Design review of a minibinder against probable S-methyl-5'-thioinosine phosphorylase

A phenylalanine on one of the target's helices stands out at this site, lying between a hydrophobic pocket and a helical face that the binder also covers. The target is a probable S-methyl-5'-thioinosine phosphorylase, and the binder is a 68-residue protein with three helices. All structures and outcomes here are computed from models of the interface, and none is measured.

Target sequence: MQTIALAVIGGTGVYTLSQFDDVQVYEVETLYGRPSGPIRVGMLFGQRVAFFARHGEEHALPPHKINYRANIAALQQLGVSRVLALNTVGGINEAFGPRTLVCPDQLIDYTWGRVSTFCEEVGSEVLHVDFGHPYSPLLRGCLLRAARDVDVSLVEYGCYGVTQGPRLETIAEIDRLRRDGCDLVGMTGMPEAALAREKGLEYACLGIVSNWAAGCGDGAEITMGEILSNVATAFSCLPELISKVARE

Starting binder: MKKITREQVKRMAEGMALFFDDITPEEIAELQLELFEELHEEGFISDDEYELAKKLVEEIEEEFKKRR

Modelled complex:
Amino acid sequence: MQTIALAVIGGTGVYTLSQFDDVQVYEVETLYGRPSGPIRVGMLFGQRVAFFARHGEEHALPPHKINYRANIAALQQLGVSRVLALNTVGGINEAFGPRTLVCPDQLIDYTWGRVSTFCEEVGSEVLHVDFGHPYSPLLRGCLLRAARDVDVSLVEYGCYGVTQGPRLETIAEIDRLRRDGCDLVGMTGMPEAALAREKGLEYACLGIVSNWAAGCGDGAEITMGEILSNVATAFSCLPELISKVARE
Amino acid sequence: MKKITREQVKRMAEGMALFFDDITPEEIAELQLELFEELHEEGFISDDEYELAKKLVEEIEEEFKKRR
Repeated sequence: MQTIALAVIGGTGVYTLSQFDDVQVYEVETLYGRPSGPIRVGMLFGQRVAFFARHGEEHALPPHKINYRANIAALQQLGVSRVLALNTVGGINEAFGPRTLVCPDQLIDYTWGRVSTFCEEVGSEVLHVDFGHPYSPLLRGCLLRAARDVDVSLVEYGCYGVTQGPRLETIAEIDRLRRDGCDLVGMTGMPEAALAREKGLEYACLGIVSNWAAGCGDGAEITMGEILSNVATAFSCLPELISKVARE
Repeated sequence: MKKITREQVKRMAEGMALFFDDITPEEIAELQLELFEELHEEGFISDDEYELAKKLVEEIEEEFKKRR
């Protein structure tokens, strides 16, 4: 199998891509069970890229029932070494309003009960991965450069507070996250990032703020025209941006 | 902002489809219309461009429904 330059974990929409050729579909079995769905590998602007729908292709998996271990293990079994996660998130900090594109550099895990490590057997060697910086600086750098190349602005920092779901957060819960230093909130950032680190995969996130988190925003949202133009550009060139990340 | 063409509207829809986890062709169209309406209200696209964009969004929606 030829090298897969990048895997993208995102939504179900790969069927729409007109620039994704020679597609092979992999139904991977892992020691941790079956992943959310098939992994689709093809050529995107000359780069071999894998696409994978985190919630499954029919979006049947709520965030707390995703088999994150199987997903990461399956990508590794296919020879993936770098993963770009696409996330929709809520904004907490005033700088992170709707339509903000972000490449976060920190996270805090507020999830519970999710199976969050590959180290499951008593007596097995325990690997205490370094996780002070949960996202790869190298892959984040690739993403930030690729964004500049296609004239897309990203907020180059941010702390992603990852909550259990599936219910949305209370105002008080969001107030706690804000006090803890979170800029963003969502339900699928962990344990995905930590499992990727355990398997030695480079991992980074490209996020979009879809809404204010509970009790956030001042009720009079100001969307500047440059923000609108920026997000329109980002969507129109996302396949090209992904390919540029893959090429580095 | 780039010129409104079928290709540009389709590429925007493709990007939205990749990014959002649970999004149907109908929901992509709704998001596109919302964005174009805001761009129009802010003066970034003309009345003629806005009408063209709405037509193209509908055409791309139908194309995606056939592929899904």

That phenylalanine is target F235. The end of the binder's first helix fills the pocket beside it and meets the target's G11–S18 stretch. The second helix lies across target L228 and A232, and the third reaches target Y15 and T16. Each candidate carries binder mutations and is compared with the reference, the best design so far.

F20H changes the loop after the first helix, where phenylalanine rests against target T88, I208 and F235. Predicted affinity is essentially unaltered. H20 gives up that packing, but its backbone and those of binder D22 and I23 hydrogen-bond to target T12, which may compensate.

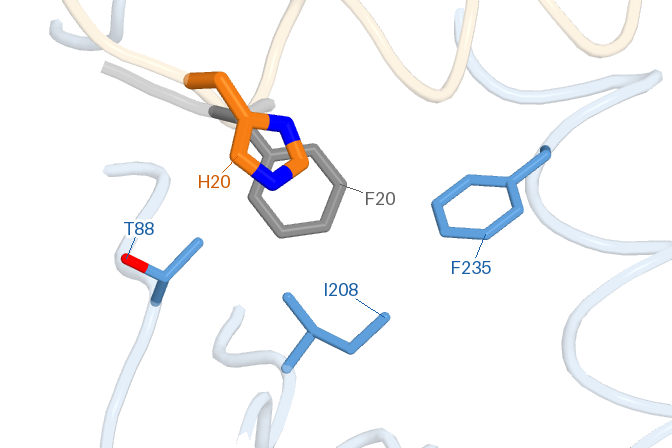
F20H near target T88, I208 and F235, with the old side chain gray, the new one orange and target residues blue. These views use one predicted model apiece and draw its polar contacts as dashes; the text goes by what most predictions agree on, which may be fewer bonds.

F19H replaces the ring that sits in the pocket among target L86, N87, L206, G207, I208, F235 and L238. Judged against the reference, the predicted effect is a reduction in binding. H19 hydrogen-bonds to the target's N87 backbone but loses G207 and L238. A smaller, more polar ring probably repays too little of the cost of burial.

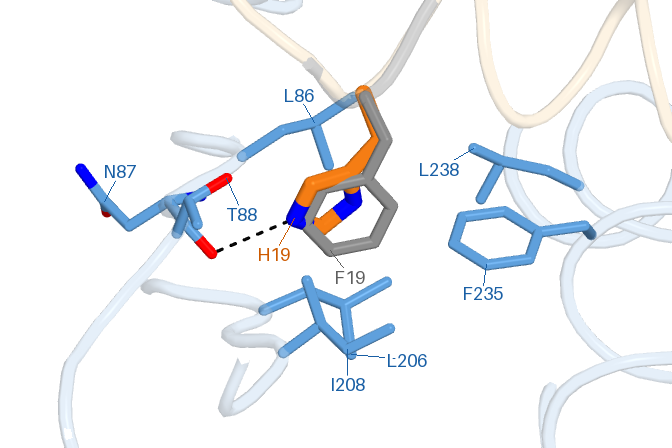
F19H among target L86, N87, L206, I208, F235 and L238.

E14I/A17Y/L18Y alters the first helix. Binder E14 hydrogen-bonds to target S18, A17 lies against target G13 and T16, and L18 nestles among target V14, L17, F51 and L238. Once these mutations are introduced, the modelled interaction weakens sharply. No reliable placement emerges. The tyrosines may crowd a tight surface, though no single mutation can be blamed.

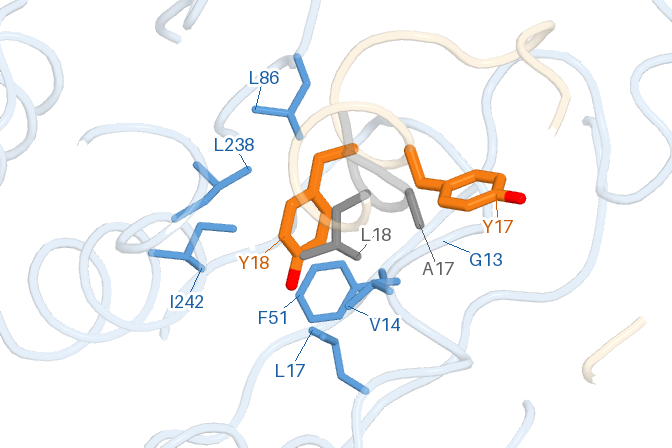
L18Y and A17Y with target G13, V14, L17, F51 and L238.

E14S/L39H/R67L touches each helix: E14 at target T16, L17 and S18, L39 at target L228, and R67 at target Y15 and the T16 backbone. Against the reference, predicted binding is a tie. S14 hydrogen-bonds to target T16, while H39 and L67 retain their packing partners, which may explain the tolerance.

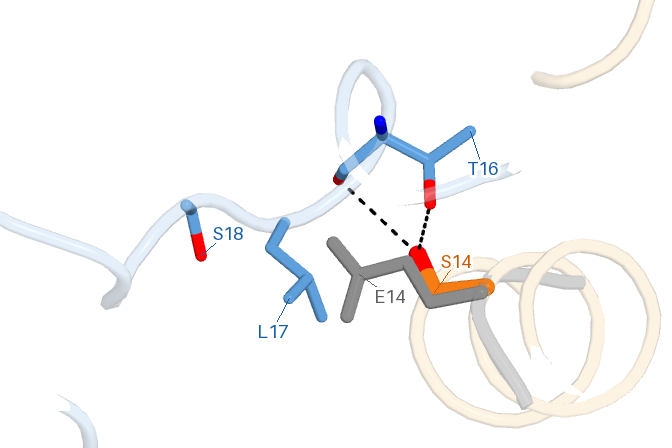
E14S beside target T16, L17 and S18.

E42I changes a second-helix glutamate that only grazes target L228. Predicted target engagement is comparable to the reference. I42 just brushes target G225 and L228, probably too distant for its hydrophobicity to help.

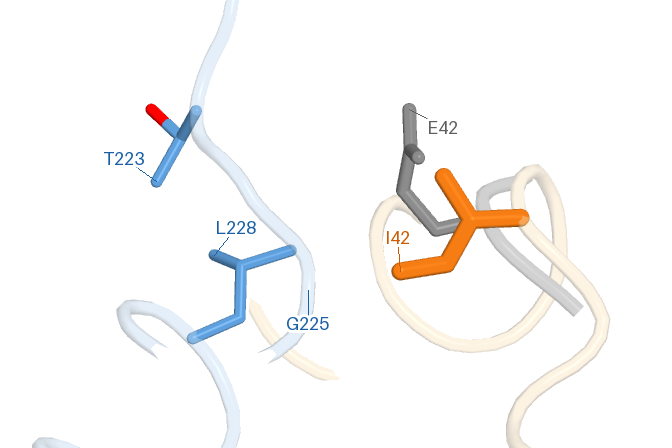
E42I near target T223, G225 and L228.

A17L/E42N/F64Y combines the alanine against target G13 and T16, the glutamate skimming target L228, and a third-helix phenylalanine resting on target T16. Predicted affinity is compromised. Both L17 and Y64 in the binder lose target T16, and binder R67 and R68 lose their respective holds on the T16 backbone and Y15. Added bulk may dislodge the third helix, but the mutations are not separated.

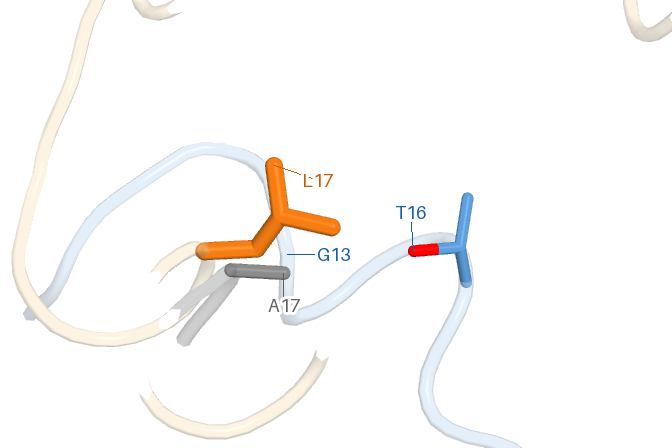
A17L beside target G13 and T16.

F20M returns to the loop ring lying on target T88, I208 and F235. Its computed effect on binding is neutral. As with histidine, the packing disappears and the loop backbone hydrogen-bonds to target T12, suggesting that this loop has alternative ways to sit.

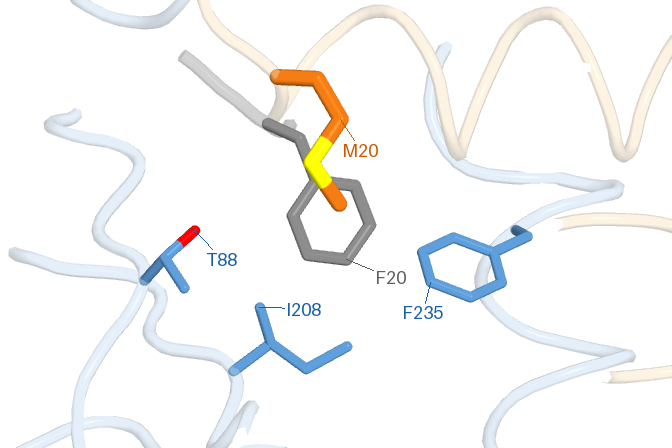
F20M near target T88, I208 and F235.

R68M replaces the binder's terminal arginine, which leans on target Y15. With it in place, the modelled interaction persists much as before. M68 keeps Y15 and reaches target T16, while binder A17 loses its packing on G13 and T16, so the changes may cancel.

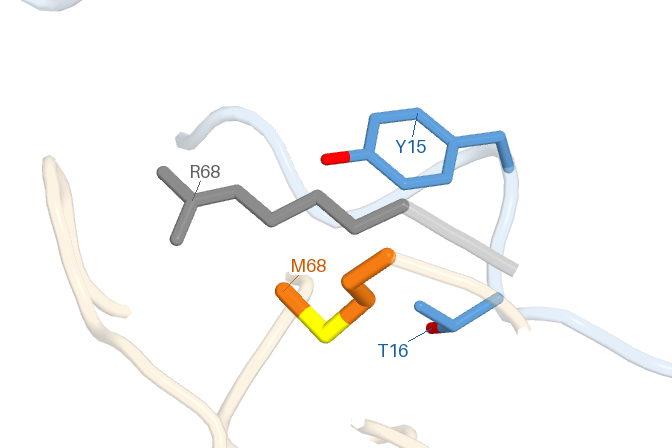
R68M beside target Y15 and T16.

R68L swaps the same arginine on target Y15 for a branched hydrophobe. Neither candidate nor reference has a predicted advantage. L68 still touches Y15, so this contact seems to need no charge.

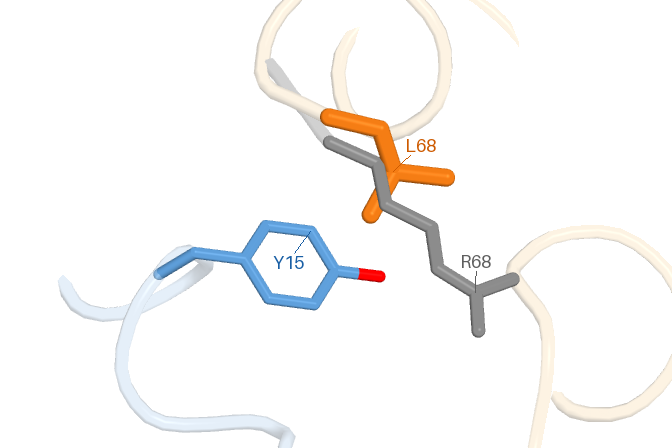
R68L beside target Y15.

E14Q removes the charge from the glutamate that lies on target T16 and L17 and hydrogen-bonds to target S18. Predicted engagement improves, and this candidate becomes the reference. Q14 keeps the packing and trades S18 for hydrogen bonds to the target's T16 backbone and Q19. An amide can donate as well as accept, which likely suits this backbone edge. Serine also bonded to T16, but lacked the packing.

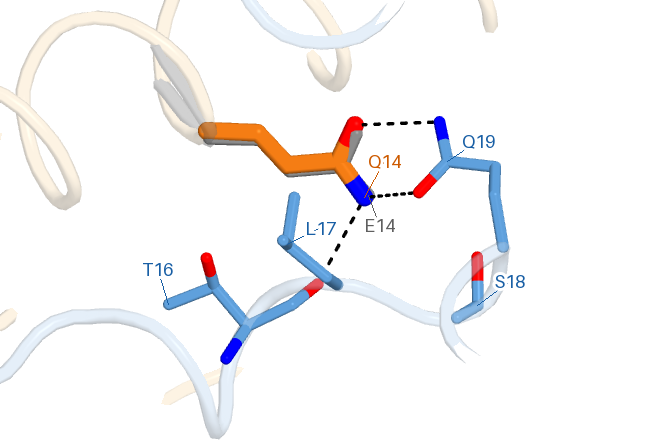
E14Q among target T16, L17, S18 and Q19.

F20Y, made with Q14 now carried forward, adds a hydroxyl to the ring on target T88, I208 and F235. Affinity is predicted to stay about level. Y20 retains T88 and F235 but leaves I208, and its hydroxyl finds no evident target partner.

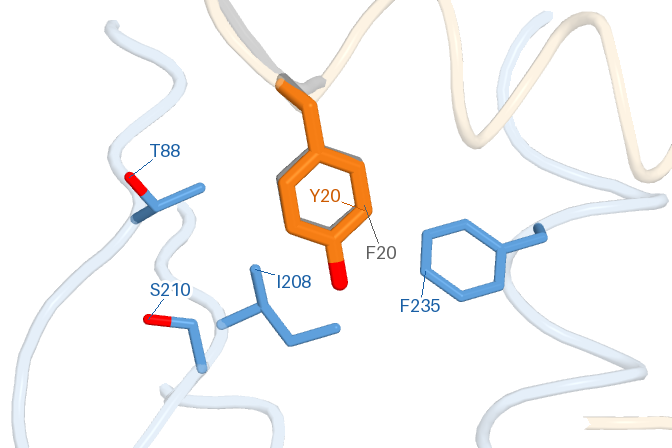
F20Y near target T88, I208, S210 and F235.

F19Y/L35D/F64V changes the pocket phenylalanine, a second-helix leucine on target A232, and the ring on target T16. The predicted effect is a large reduction in binding. The model cannot place the binder with confidence. A carboxylate against a nonpolar face is a plausible cause, but the individual contributions are unresolved.

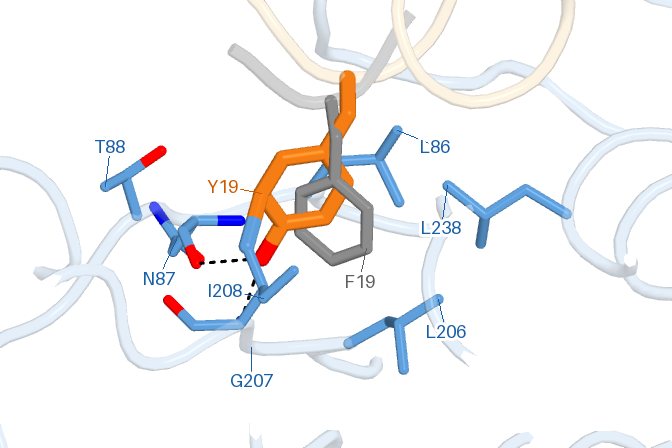
F19Y with target L86, N87, L206, G207, I208 and L238.

F19Y/F20I/D22K alters the pocket residue, its neighbor on target T88, I208 and F235, and a loop aspartate touching target H59. Once they are introduced, the computed interaction weakens greatly. Again there is no dependable pose to explain why. Changing pocket and loop together, charge reversal included, may disturb how this segment seats.

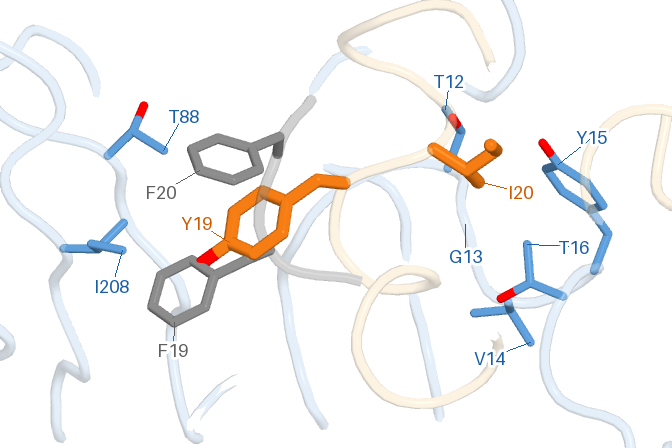
F19Y and F20I laid onto the earlier design's pose, with target T12 to T16, T88 and I208.

F19L puts an aliphatic side chain in place of the ring spanning the pocket from target L86 to L238. Predicted binding ties with the reference. L19 keeps target L206, I208, F235 and L238 and gains a backbone hydrogen bond to T88, although binder A17 and L18 lose their backbone bonds to target G13 and G11. Nonpolar filling appears sufficient without aromaticity.

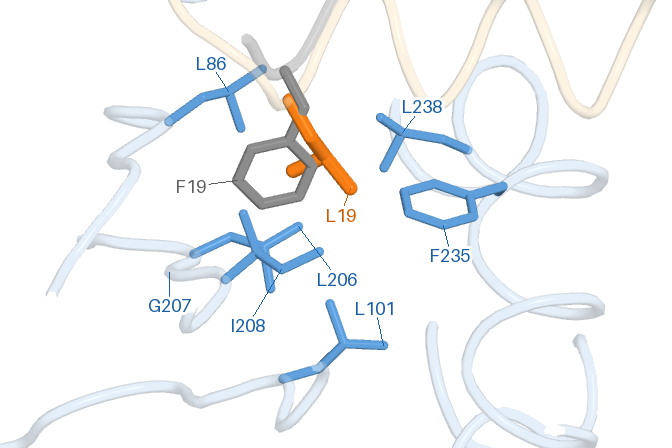
F19L among target L86, L206, I208, F235 and L238.

R11G removes a first-helix side chain that rests on target S236. Modelled engagement remains comparable. G11 of the binder hardly reaches the target, while binder Q8 hydrogen-bonds to S236, so the arginine seems dispensable.

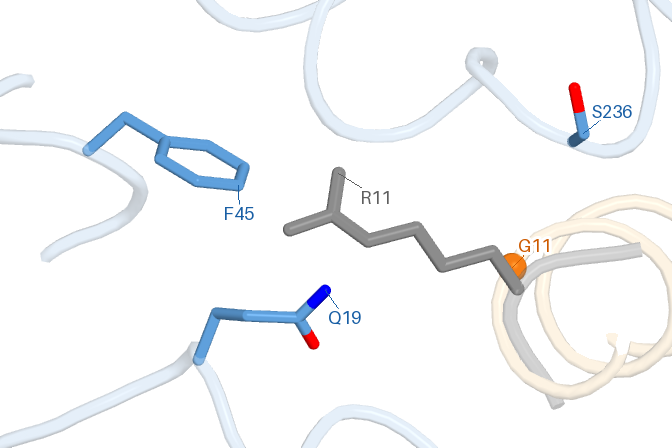
R11G near target Q19, F45 and S236.

Q8F/R11G/L18I changes the glutamine that skims target S236, the arginine resting there, and the leucine among target V14, L17, F51 and L238. Predicted affinity is improved, making this the reference. F8 packs against target A232 and S236, and I18 keeps the leucine's contacts except F51. R11G alone was neutral, but it may make room for the new ring. The gain cannot be divided among the mutations.

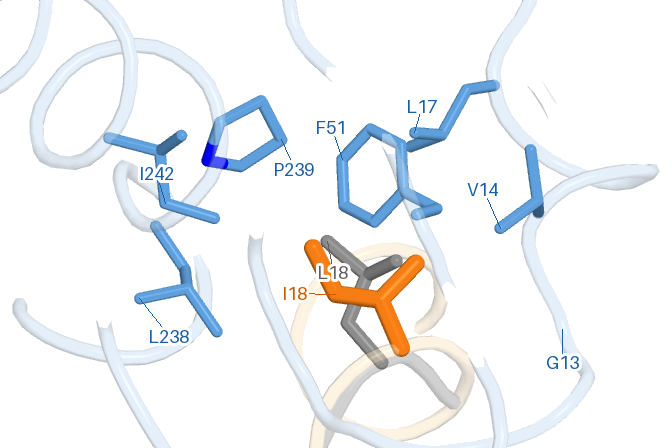
L18I among target V14, L17, F51 and L238.

F19Y/D21Y/R67Q, built on that reference, changes the pocket ring, a loop aspartate on target H55 and H59, and the arginine on target Y15 and T16. The predicted effect on binding is neutral. Y19 hydrogen-bonds to the backbones of target N87, L206 and I208, while Y21 keeps only H55 and Q67 only Y15. Tyrosine can therefore fit in this setting, probably because its hydroxyl is satisfied, and it need not explain the earlier large losses.

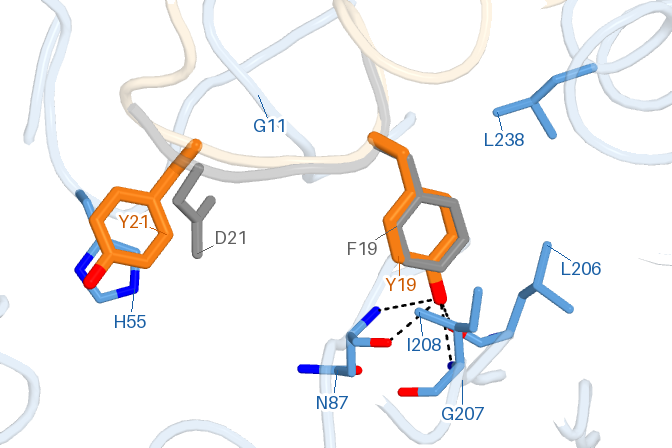
F19Y and D21Y with target H55, N87, L206, I208 and L238.

L35M replaces the leucine lying on target L228 and A232. With methionine there, the modelled interaction holds about steady. M35 also reaches target V231, but either nonpolar chain seems adequate for this face.

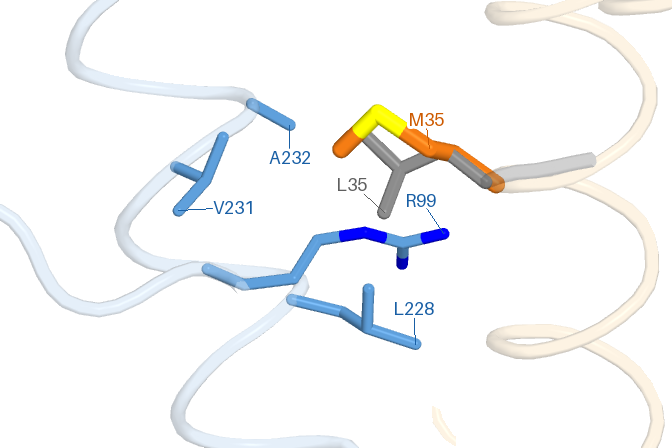
L35M near target R99, L228, V231 and A232.

The best design overall carries Q8F/R11G/E14Q/L18I. It has a confidently modelled interface and is predicted to bind far better than the starting binder.

Final binder: MKKITREFVKGMAQGMAIFFDDITPEEIAELQLELFEELHEEGFISDDEYELAKKLVEEIEEEFKKRR

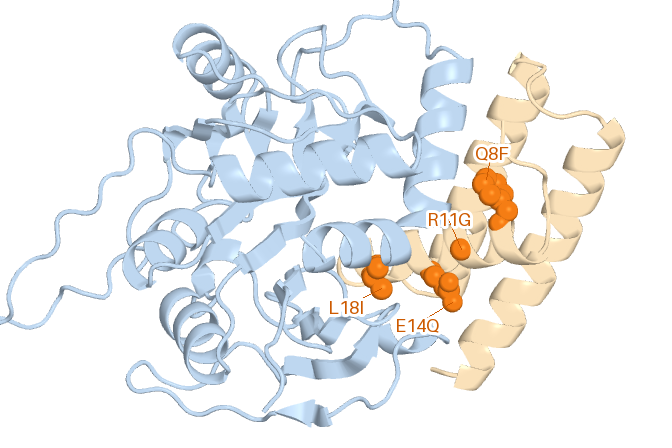
The final complex, with the target pale blue, the binder pale orange and side chains that differ from the start as orange spheres.

The predictions favor a binder anchored in the pocket beside target F235. Position 19 suits phenylalanine or leucine, and can accept tyrosine when its hydroxyl finds backbone partners. They also favor a small residue at binder 17 and an aliphatic one at 18, with their backbones bonded to target G13 and G11. Glutamine at binder 14, facing the target's T16 backbone, gives the only gain traced to a single mutation. The best design adds phenylalanine at 8 over target A232 and S236, alongside glycine at 11 and isoleucine at 18.

Its second helix offers nonpolar residues at 35 and 39 to target L228, and E34 and E38 to target R99, although those salt bridges are not tested. Binder positions 20, 42 and 68 tolerate change without predicted gain. The models argue against histidine at 19. Less certainly, because these come only in combinations, they also discourage bulky residues at 17 and 18, aspartate at 35, replacing F64, and remodelling the pocket residue together with positions 20 and 22.